# Substitutions in an antibody Fv directed at a Brachyspira protein

The target was an unclassified Brachyspira protein, or possibly one domain of it: MFKICTSKTVFKSIKQLHNYLILQNKDVLIKILSDLYKLDETKNIKKYSTEELINFILDYFKNDYDL

The starting Fv, with heavy and light chains each numbered sequentially: VH: EVQLVESGGGLVQPGGSLRLSCAASGFTFSNKEMNWVRQAPGKGLEWVGEINVKRVGYTTHYAESVKGRFTISRDDSKNSLYLQMNSLKTEDTAVYYCARDPKARLFVTNSRKKDHPWGQGTTVTVSS VL: DIVMTQTPLSLSVTPGQPASISCKSSQSLVTEFLPARLNWVLQKPGQSPQRLIYEVYFRDSGVPDRFSGSGSGTDFTLKISRVEAEDVGVYYCMQAKYGYTFGQGTKLEIK

A model of the two together, with the target as the first chain:
């Protein structure tokens, strides 16, 4: 389970993260991507589809981990 | 391995201009927010500004002390980050570092790649 | 915008003894879905800064387990369970939620 705020809990795999993301609605995905990229505003990413948002979130991690 | 190498520092008079470069290797530069940080002689670390990635619009933000005078840019095809410094003041004298944005931690893994978020720095001296 | 306040600004520690550094942010660093972006950075004499702890708790690769971080939305602590001679330098807390903002630094010396 993905914990909010001060959580130390992390996902065990990219697959586990993907399974979590596909259950989320678009506004949650926008908030996650916004938190990852430290965005003040979300207008630049609101245009993306749910599928695109999920892929951008997964892609954020793929080059920094052996996953 | 991740490497960040700053260059372009030198001696310049007040009111002058200077362009710093940061060459990146060992990671996917185009997916990382990049930062400039400086350290005046004998002082602590001070953030200069940031530039984000293409998918979020290459947005930039600057410390108030440099806003309007400094411009951050990047060339993802050359894995390069730039800092254009105009209207330089003696207070801008510092070692300038480029820094890779720390990635958020979401995974438990034994295979995390080594993260080296700082270069060696390049020295800018603004003096008459 | 965000002020990061470190205490103490200087520490002198006998080798083998613990050390603790406090950092307080003027705004909460909590996000809805991610750990707070509060990092600890060490600058050893004559060297570039290096990250020790990221996102409050997590040691960077190669950082000894005698370093630990803890904290909440505004109050954060770096602890060194047993100070060694190689630990000398200036320690900065740094928030990375709204740009970067550094604390003033804490100089750690041996004695």
């Amino acid at each position: 389970m993905f914990k909010i705020c001060t959580s130390k809990t992390v996902f065990k795999s990219i697959k586990q993260l993907h399974n979590y993301l596909i259950l989320q609605n678009k506004d949650v995905l926008i908030k996650i991507l916004s938190d990852l990229y430290k965005l003040d505003e979300t207008k630049n990413i609101k245009k993306y589809s749910t599928e695109e948002l999920i892929n951008f979130i997964l892609d954020y991690f793929k080059n920094d981990y052996d996953l | 391995e991740v490497q960040l190498v700053e260059s372009g520092g030198g001696l310049v008079q007040p009111g002058g201009s200077l362009r710093l470069s940061c060459a990146a290797s060992g990671f996917t530069f185009s997916n990382k927010e990049m930062n400039w940080v400086r350290q005046a002689p004998g002082k602590g670390l001070e953030w200069v500004g940031e530039i984000n990635v293409k998918r979020v619009g290459y947005t930039t933000h600057y410390a108030e002390s440099v806003k309007g005078r400094f411009t951050i840019s990047r060339d993802d095809s050359k894995n390069s980050l730039y800092l254009q410094m105009n209207s330089l003041k003696t207070e801008d004298t510092a070692v300038y570092y480029c820094a890779r944005d720390p990635k958020a931690r979401l995974f438990v893994t034994n295979s995390r790649k080594k993260d080296h978020p700082w270069g060696q720095g390049t020295t800018v001296t603004v003096s008459s | 915008d965000i002020v990061m306040t470190q205490t103490p600004l200087s520490l002198s520690v006998t080798p083998g003894q613990p050390a603790s550094i406090s950092c307080k942010s003027s705004q909460s660093l909590v996000t809805e879905f991610l750990p707070a972006r509060l990092n600890w950075v060490l600058q050893k004499p004559g060297q570039s800064p290096q990250r020790l702890i990221y996102e409050v708790y997590f040691r960077d690769s190669g950082v000894p387990d005698r370093f630990s971080g803890s904290g909440s939305g505004t109050d954060f602590t770096l602890k060194i369970s047993r100070v060694e001679a190689e630990d000398v330098g200036v320690y900065y807390c740094m928030q990375a939620k709204y740009g970067y903002t550094f604390g003033q630094g804490t100089k750690l010396e041996i004695k």

All structures and binding effects described here, however plausible, were predicted rather than measured.

## 1. Light L34K

With light L34K, predicted binding was far weaker than for the starting design, which remained the template. The CDR-L1 leucine had rested against target D35 and L36. The lysine candidate could not be placed reliably on the target, so its contacts were unknown. A long, charged side chain may have suited this site poorly compared with an aliphatic one, despite the nearby aspartate.

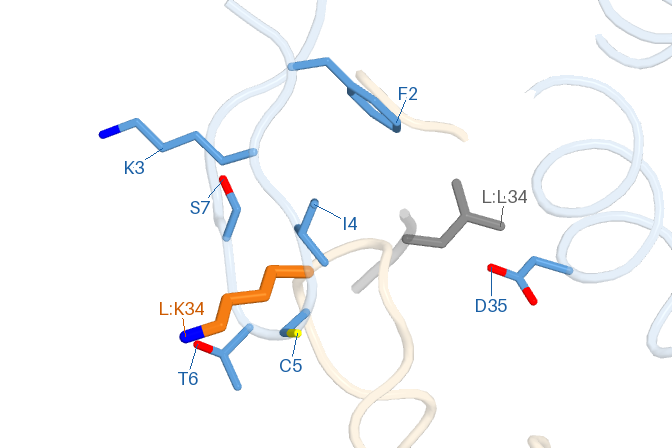
Light L34K laid onto the template's pose, with the old side chain gray, the new one orange, and target F2 to S7 and D35 blue. Each close-up shows one of several predicted models, with close polar atoms joined by dashes; a bond that most other predictions lack is treated as absent in the text.

## 2. Heavy L106F and light Y57S

Combining heavy L106F with light Y57S left predicted affinity about the same, and neither was kept. In CDR-H3, phenylalanine preserved the backbone hydrogen bond with target F11 and extended the packing from target F61 to F11, L17, I32 and L36. The serine, however, gave up the tyrosine's contact with target K8, and hydrogen bonds to target D40 and Y60 disappeared elsewhere. Gains and losses may have cancelled.

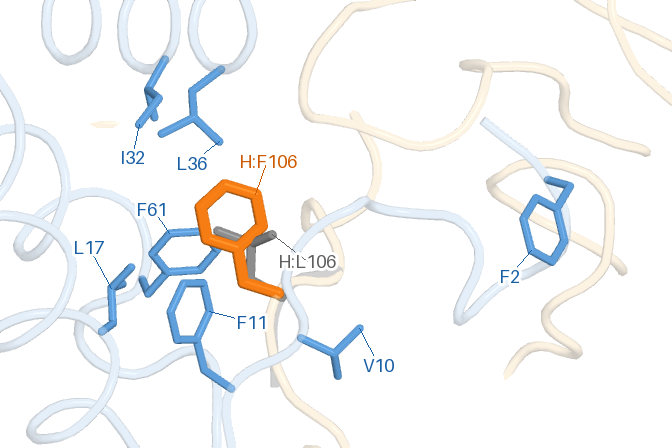
Heavy L106F among target F11, L17, I32, L36 and F61.

## 3. Heavy F107P and light L34V

The candidate bearing heavy F107P and light L34V came out level in the prediction and was set aside. Heavy F107 had covered a largely hydrophobic patch including target I14, L17, F61 and Y65, whereas proline met M1, F2, F11 and K12. Light V34 retained the leucine's contacts. Heavy L106 lost its backbone hydrogen bond with target F11 while light F33 gained one with target C5, possibly in compensation.

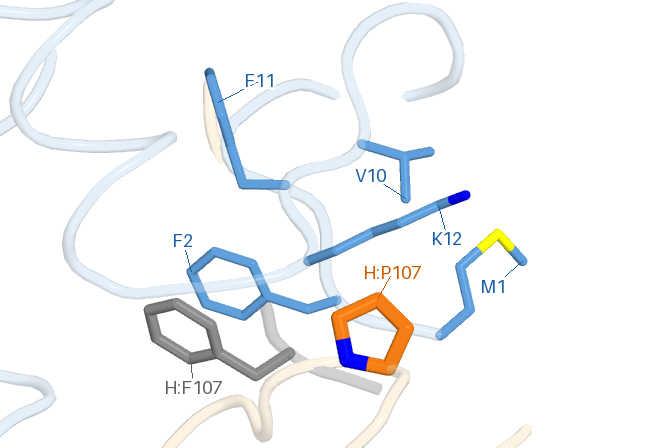
Heavy F107P near target M1, F2, F11 and K12, with the template laid onto the new pose.

## 4. Heavy T109P and light L34V

Together, heavy T109P and light L34V were predicted to stabilize the complex, and this candidate became the template. Proline lay against target Y65 as threonine had, and valine kept target D35 but no longer reached L36. Elsewhere, heavy R55 gained packing with target D59, and heavy E50 lost its salt bridge to target K38. These contacts did not explain the gain. Proline may have stiffened CDR-H3 favorably, but neither substitution was tested alone.

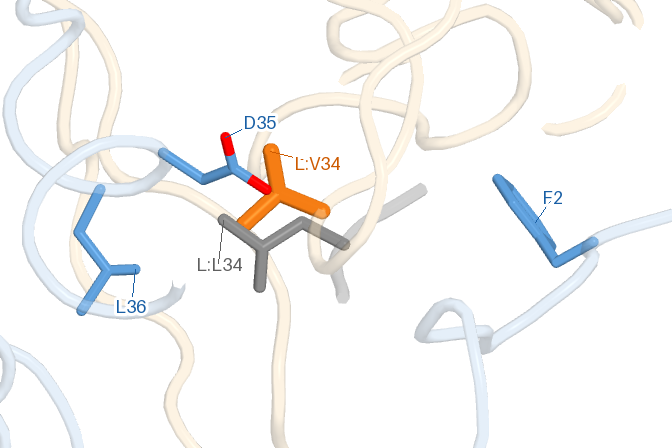
Light L34V beside target F2, D35 and L36.

## 5. Heavy E33D

Predicted affinity fell with heavy E33D, which was not retained. The CDR-H1 glutamate had formed a salt bridge with target K38, while aspartate, shorter by a methylene group, only grazed Y37 and K38. Heavy E50 regained its own bridge to that lysine, apparently without making up the loss. Since the charge was unchanged, reach was the likely issue.

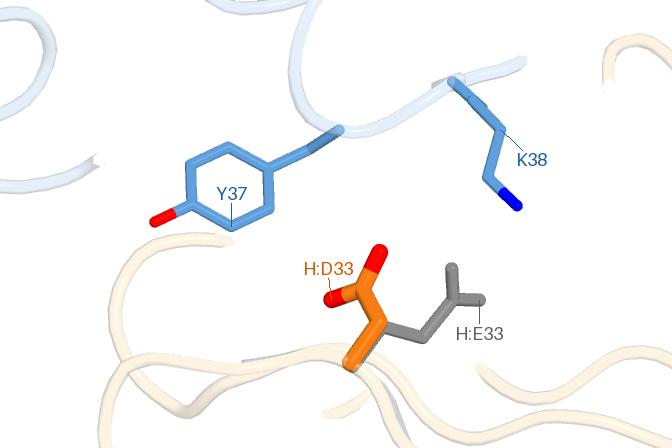
Heavy E33D with target Y37 and K38.

## 6. Light R37N

Light R37N was predicted to destabilize the complex, so the arginine stayed. It had hydrogen-bonded to the backbone of target D35 and L36 and lain alongside K38. Asparagine kept only a glancing contact with K38, and the pose shifted. The long arginine probably anchored CDR-L1 on carbonyl oxygens at the end of a target helix, a benefit that outweighed its proximity to another positive charge.

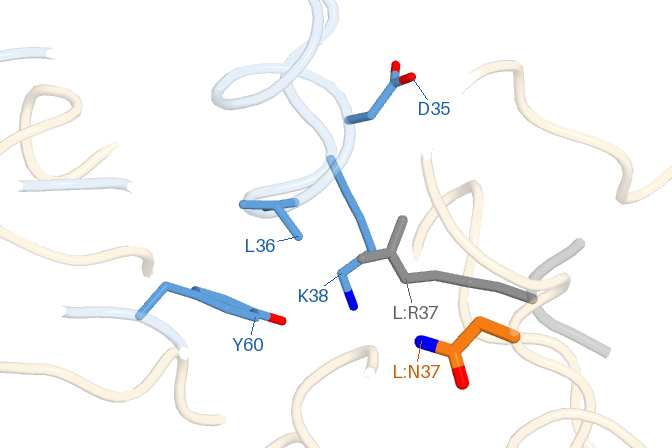
Light R37N near target D35, L36, K38 and Y60.

## 7. Heavy V56A and N110Y, light T31D and F33M

Heavy V56A and N110Y, combined with light T31D and F33M, came out behind in the prediction and were dropped. Alanine lost most of the valine's packing against target Y37, L39 and I45, and light D31 placed a negative charge near target D35. Light M33 still met target K31 and I32 but lost V28 and D35, while heavy position 110 made no lasting contact in either form. The pose also moved. Reduced packing and charge repulsion were plausible causes that could not be separated.

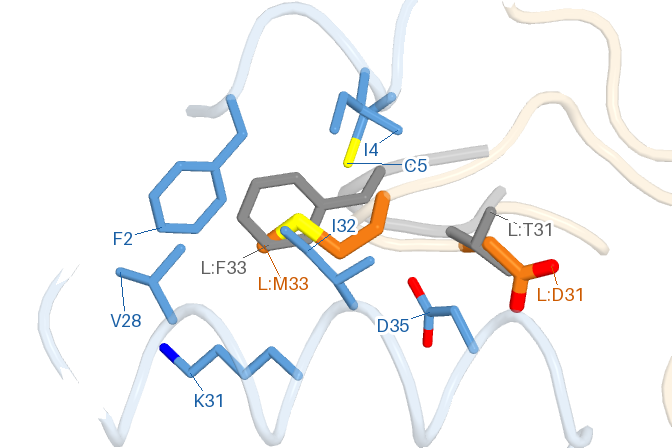
Light F33M and T31D with target F2, C5, V28, K31, I32 and D35.

## 8. Light E32H and F33L

Predicted binding was weaker with light E32H and F33L, and the template stood. Histidine lay against target K31, I32 and D35, where the phenylalanine had packed, and leucine instead reached target F11, L17, I32 and F61. In the shifted pose, heavy R55 lost its packing with target Y37 and its backbone hydrogen bond to Y48. The rearranged CDR-L1 may thus have gained contacts at the expense of CDR-H2.

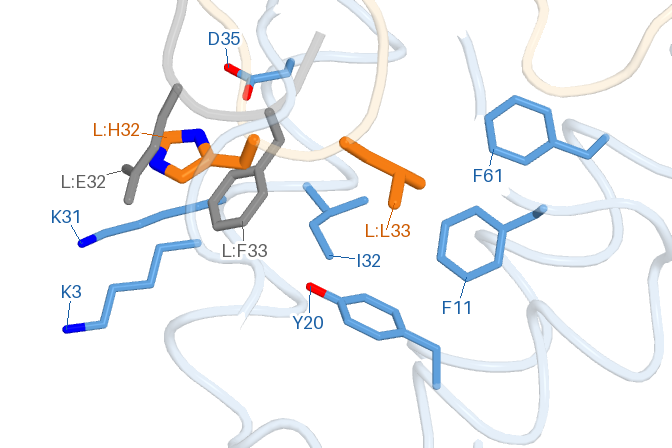
Light F33L and E32H with target F11, K31, I32, D35 and F61.

## 9. Light A96E

Light A96E lowered predicted affinity and was discarded. This CDR-L3 position hydrogen-bonded to target K38 through its backbone both before and after, and the glutamate added no salt bridge. Heavy R105 gained contact with target Y65, but CDR-H2 lost packing with target I45 and D59. An unpaired carboxylate may have been costly near a lysine already served by other acidic residues.

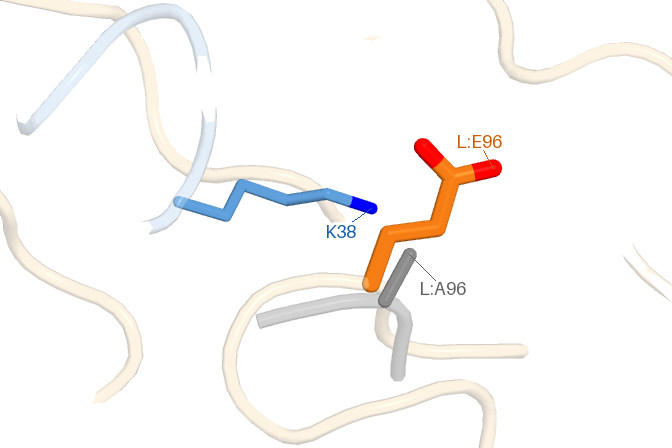
Light A96E next to target K38.

## 10. Heavy R55W

Predicted binding was stronger with heavy R55W, which was carried forward. Arginine had packed against target Y37, F56 and D59 and formed a salt bridge with D59. Tryptophan gave up that bridge, kept the backbone hydrogen bond to target Y48, and spread across L33, Y37, I45, Y48 and F56. Although neighboring heavy V56 lost contact with target N44 and I45, covering this nonpolar patch with an indole ring appeared to be worth more than the ion pair.

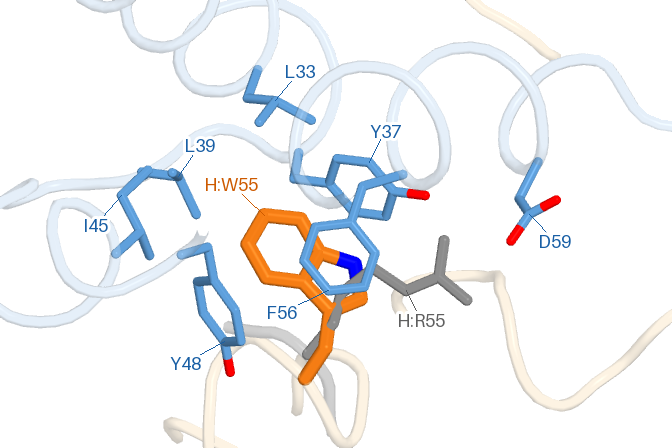
Heavy R55W among target L33, Y37, I45, Y48, F56 and D59.

## 11. Heavy K114R

Heavy K114R made no clear difference to predicted binding, and lysine was retained. The lysine had no persistent target contact, whereas the arginine variant formed a backbone hydrogen bond to target Y65, and heavy V108 regained target V10. The new bond did not use the guanidinium group, which may explain why exchanging one cation for another achieved little.

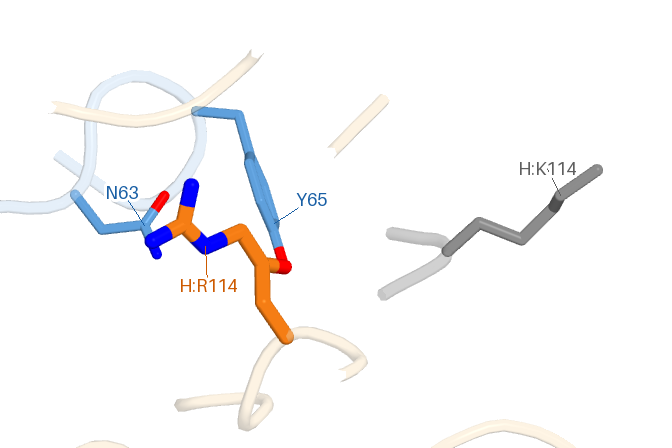
Heavy K114R near target N63 and Y65, with the template laid onto the new pose.

## 12. Heavy G57D

With heavy G57D, predicted affinity was essentially unchanged, as was the template. Glycine had made no consistent contact, and aspartate formed a salt bridge with target K43. Such pairs often contribute little when water competes for both charges, which may have been the case here.

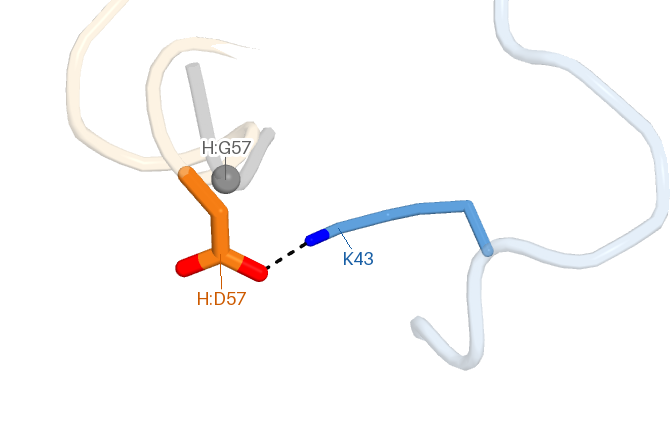
Heavy G57D with target K43.

## 13. Heavy R105V and L106R, light P35G and A96S

A candidate carrying heavy R105V and L106R with light P35G and A96S roughly tied with the template in the prediction and was not adopted. Heavy V105 lost contact with target F2, which heavy R106 picked up along with I4. That arginine kept target F61 and hydrogen-bonded to the backbone of K3, but lost the backbone pairing with F11. Light position 35 stayed peripheral, and light S96 preserved the backbone bond to target K38. Contacts seemed mainly to have been redistributed.

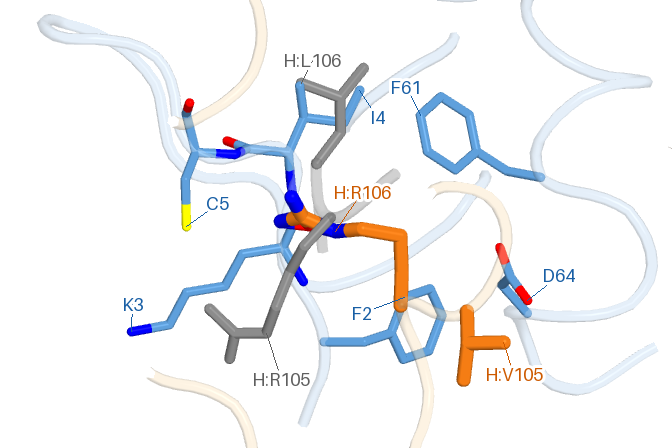
Heavy L106R and R105V near target F2, K3, I4 and F61, with the template laid onto the new pose.

## 14. Heavy T28Y, K103P and K113P, light T31P

Predicted affinity rose when heavy T28Y, K103P and K113P were introduced with light T31P, and all four entered the template. Marginal contacts became packing interactions: heavy Y28 with target K62 and N63, heavy P103 with target D64, and heavy P113 with target Y65. Light P31 kept the contact with target D35, and heavy K114 newly engaged target N63. A closer fit to this target loop and stiffer CDRs may both have helped, though no single substitution could be credited.

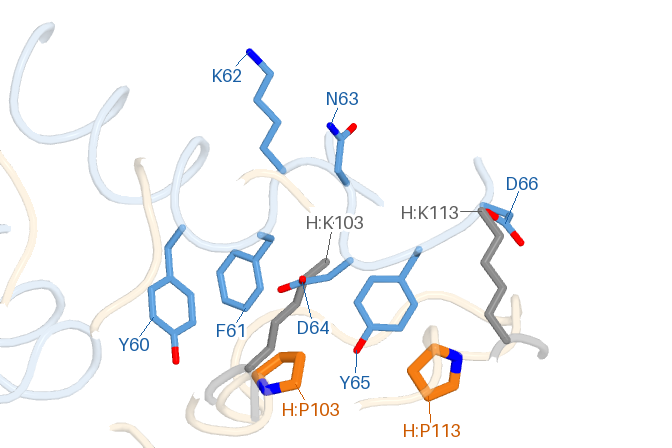
Heavy K103P and K113P alongside target Y60 to D66.

## 15. Heavy N31K, V56F and R100D, light F33K

The combination of heavy N31K, V56F and R100D with light F33K was predicted to destabilize the complex severely and was rejected. Heavy K31 gained a salt bridge with target D59, and heavy F56 reached target I45, which heavy W55 lost. Heavy D100 replaced a salt bridge to target D64 with a like-charge pairing. Light K33 lost target V28 and lay against the positively charged target K31. Repulsion at these last two sites was a plausible cause, although neither was isolated.

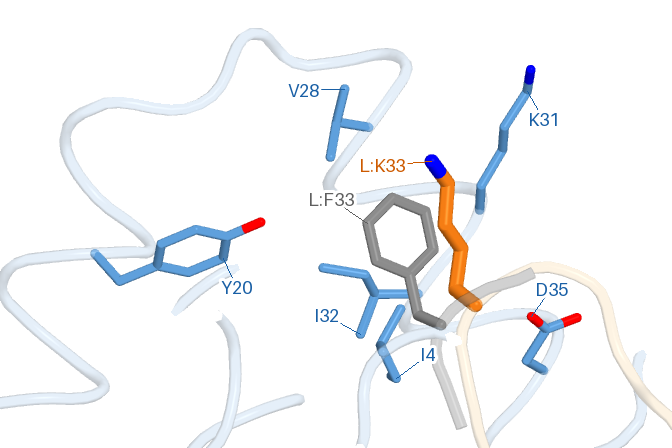
Light F33K with target V28, K31, I32 and D35.

## 16. Heavy R100N and light V30W

Heavy R100N with light V30W came out ahead in the prediction, giving a new template. Asparagine gave up the salt bridge to target D64, tryptophan lost the valine's contact with target K3, and neither engaged the target consistently. Elsewhere, heavy P103 gained target F61, heavy F107 lost target L17, and a hydrogen bond to the backbone of target Y60 passed from heavy K32 to N31. The contacts offered no clear explanation; an indirect effect on loop shape was possible.

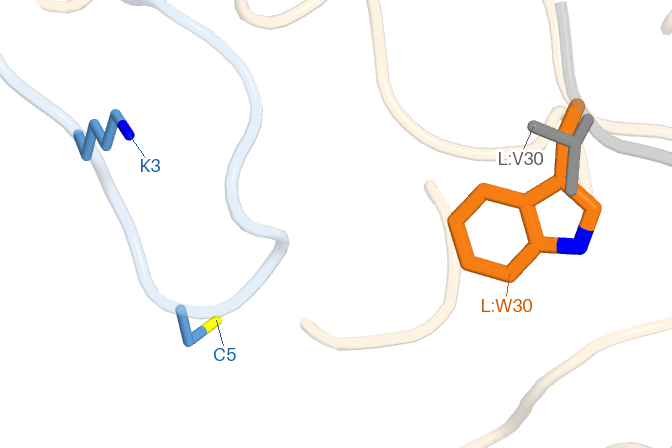
Light V30W with target K3 and C5.

## 17. Heavy P113D

Heavy P113D weakened predicted binding, and the proline was kept. Its ring had rested on target Y65, whereas aspartate found no stable partner. Other CDR-H3 contacts were reshuffled, with heavy L106 losing its packing against target F11 and L36. Proline probably supplied both a nonpolar surface for the tyrosine and a useful restraint on the loop.

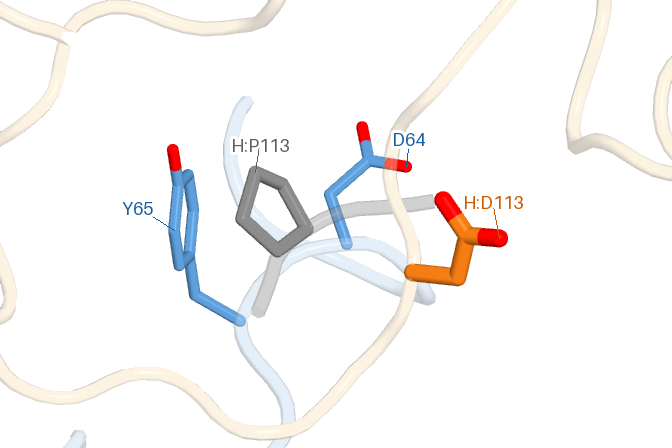
Heavy P113D beside target D64 and Y65.

## The final design and the target's preferences

Candidate 16 was the best overall, with far stronger predicted binding than the starting Fv and a confidently modelled interface. It carried heavy T28Y, R55W, R100N, K103P, T109P and K113P, and light V30W, T31P and L34V.

Its sequence: VH: EVQLVESGGGLVQPGGSLRLSCAASGFYFSNKEMNWVRQAPGKGLEWVGEINVKWVGYTTHYAESVKGRFTISRDDSKNSLYLQMNSLKTEDTAVYYCANDPPARLFVPNSRPKDHPWGQGTTVTVSS VL: DIVMTQTPLSLSVTPGQPASISCKSSQSLWPEFVPARLNWVLQKPGQSPQRLIYEVYFRDSGVPDRFSGSGSGTDFTLKISRVEAEDVGVYYCMQAKYGYTFGQGTKLEIK

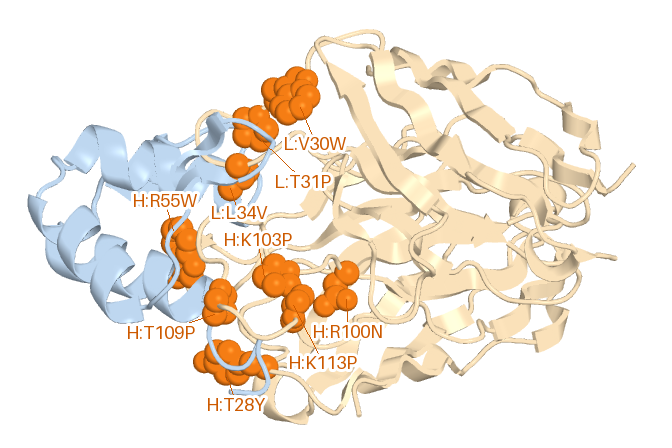
The final complex, with the target pale blue, the binder pale orange, and side chains that differ from the start as orange spheres.

The predictions favored a large aromatic residue at heavy 55, covering target L33, Y37, I45, Y48 and F56; this was the only gain traced to a single substitution. Around target K38 they favored long polar side chains: glutamate at heavy 33, which shared the lysine with heavy D101, and arginine at light 37, which reached the adjacent target backbone.

Along target K62 to L67, the preferred design used rings, namely heavy Y28 and prolines at heavy 103, 109 and 113, with the most direct support for P113. Heavy L106 and V108 paired with the backbone of target F11, although heavy 106 and 107 tolerated quite different residues in combined substitutions. In CDR-L1, the predictions favored phenylalanine at light 33, against target V28, K31 and I32, and an aliphatic residue at light 34.

The models disfavored shortening the side chains around target K38, and placing lysine at light 34 or an acid at light 96 or heavy 113. Acids facing target D35 or D64 also accompanied weaker predicted binding, though only alongside other substitutions. An extra salt bridge or hydrogen bond was not in itself enough to raise predicted affinity.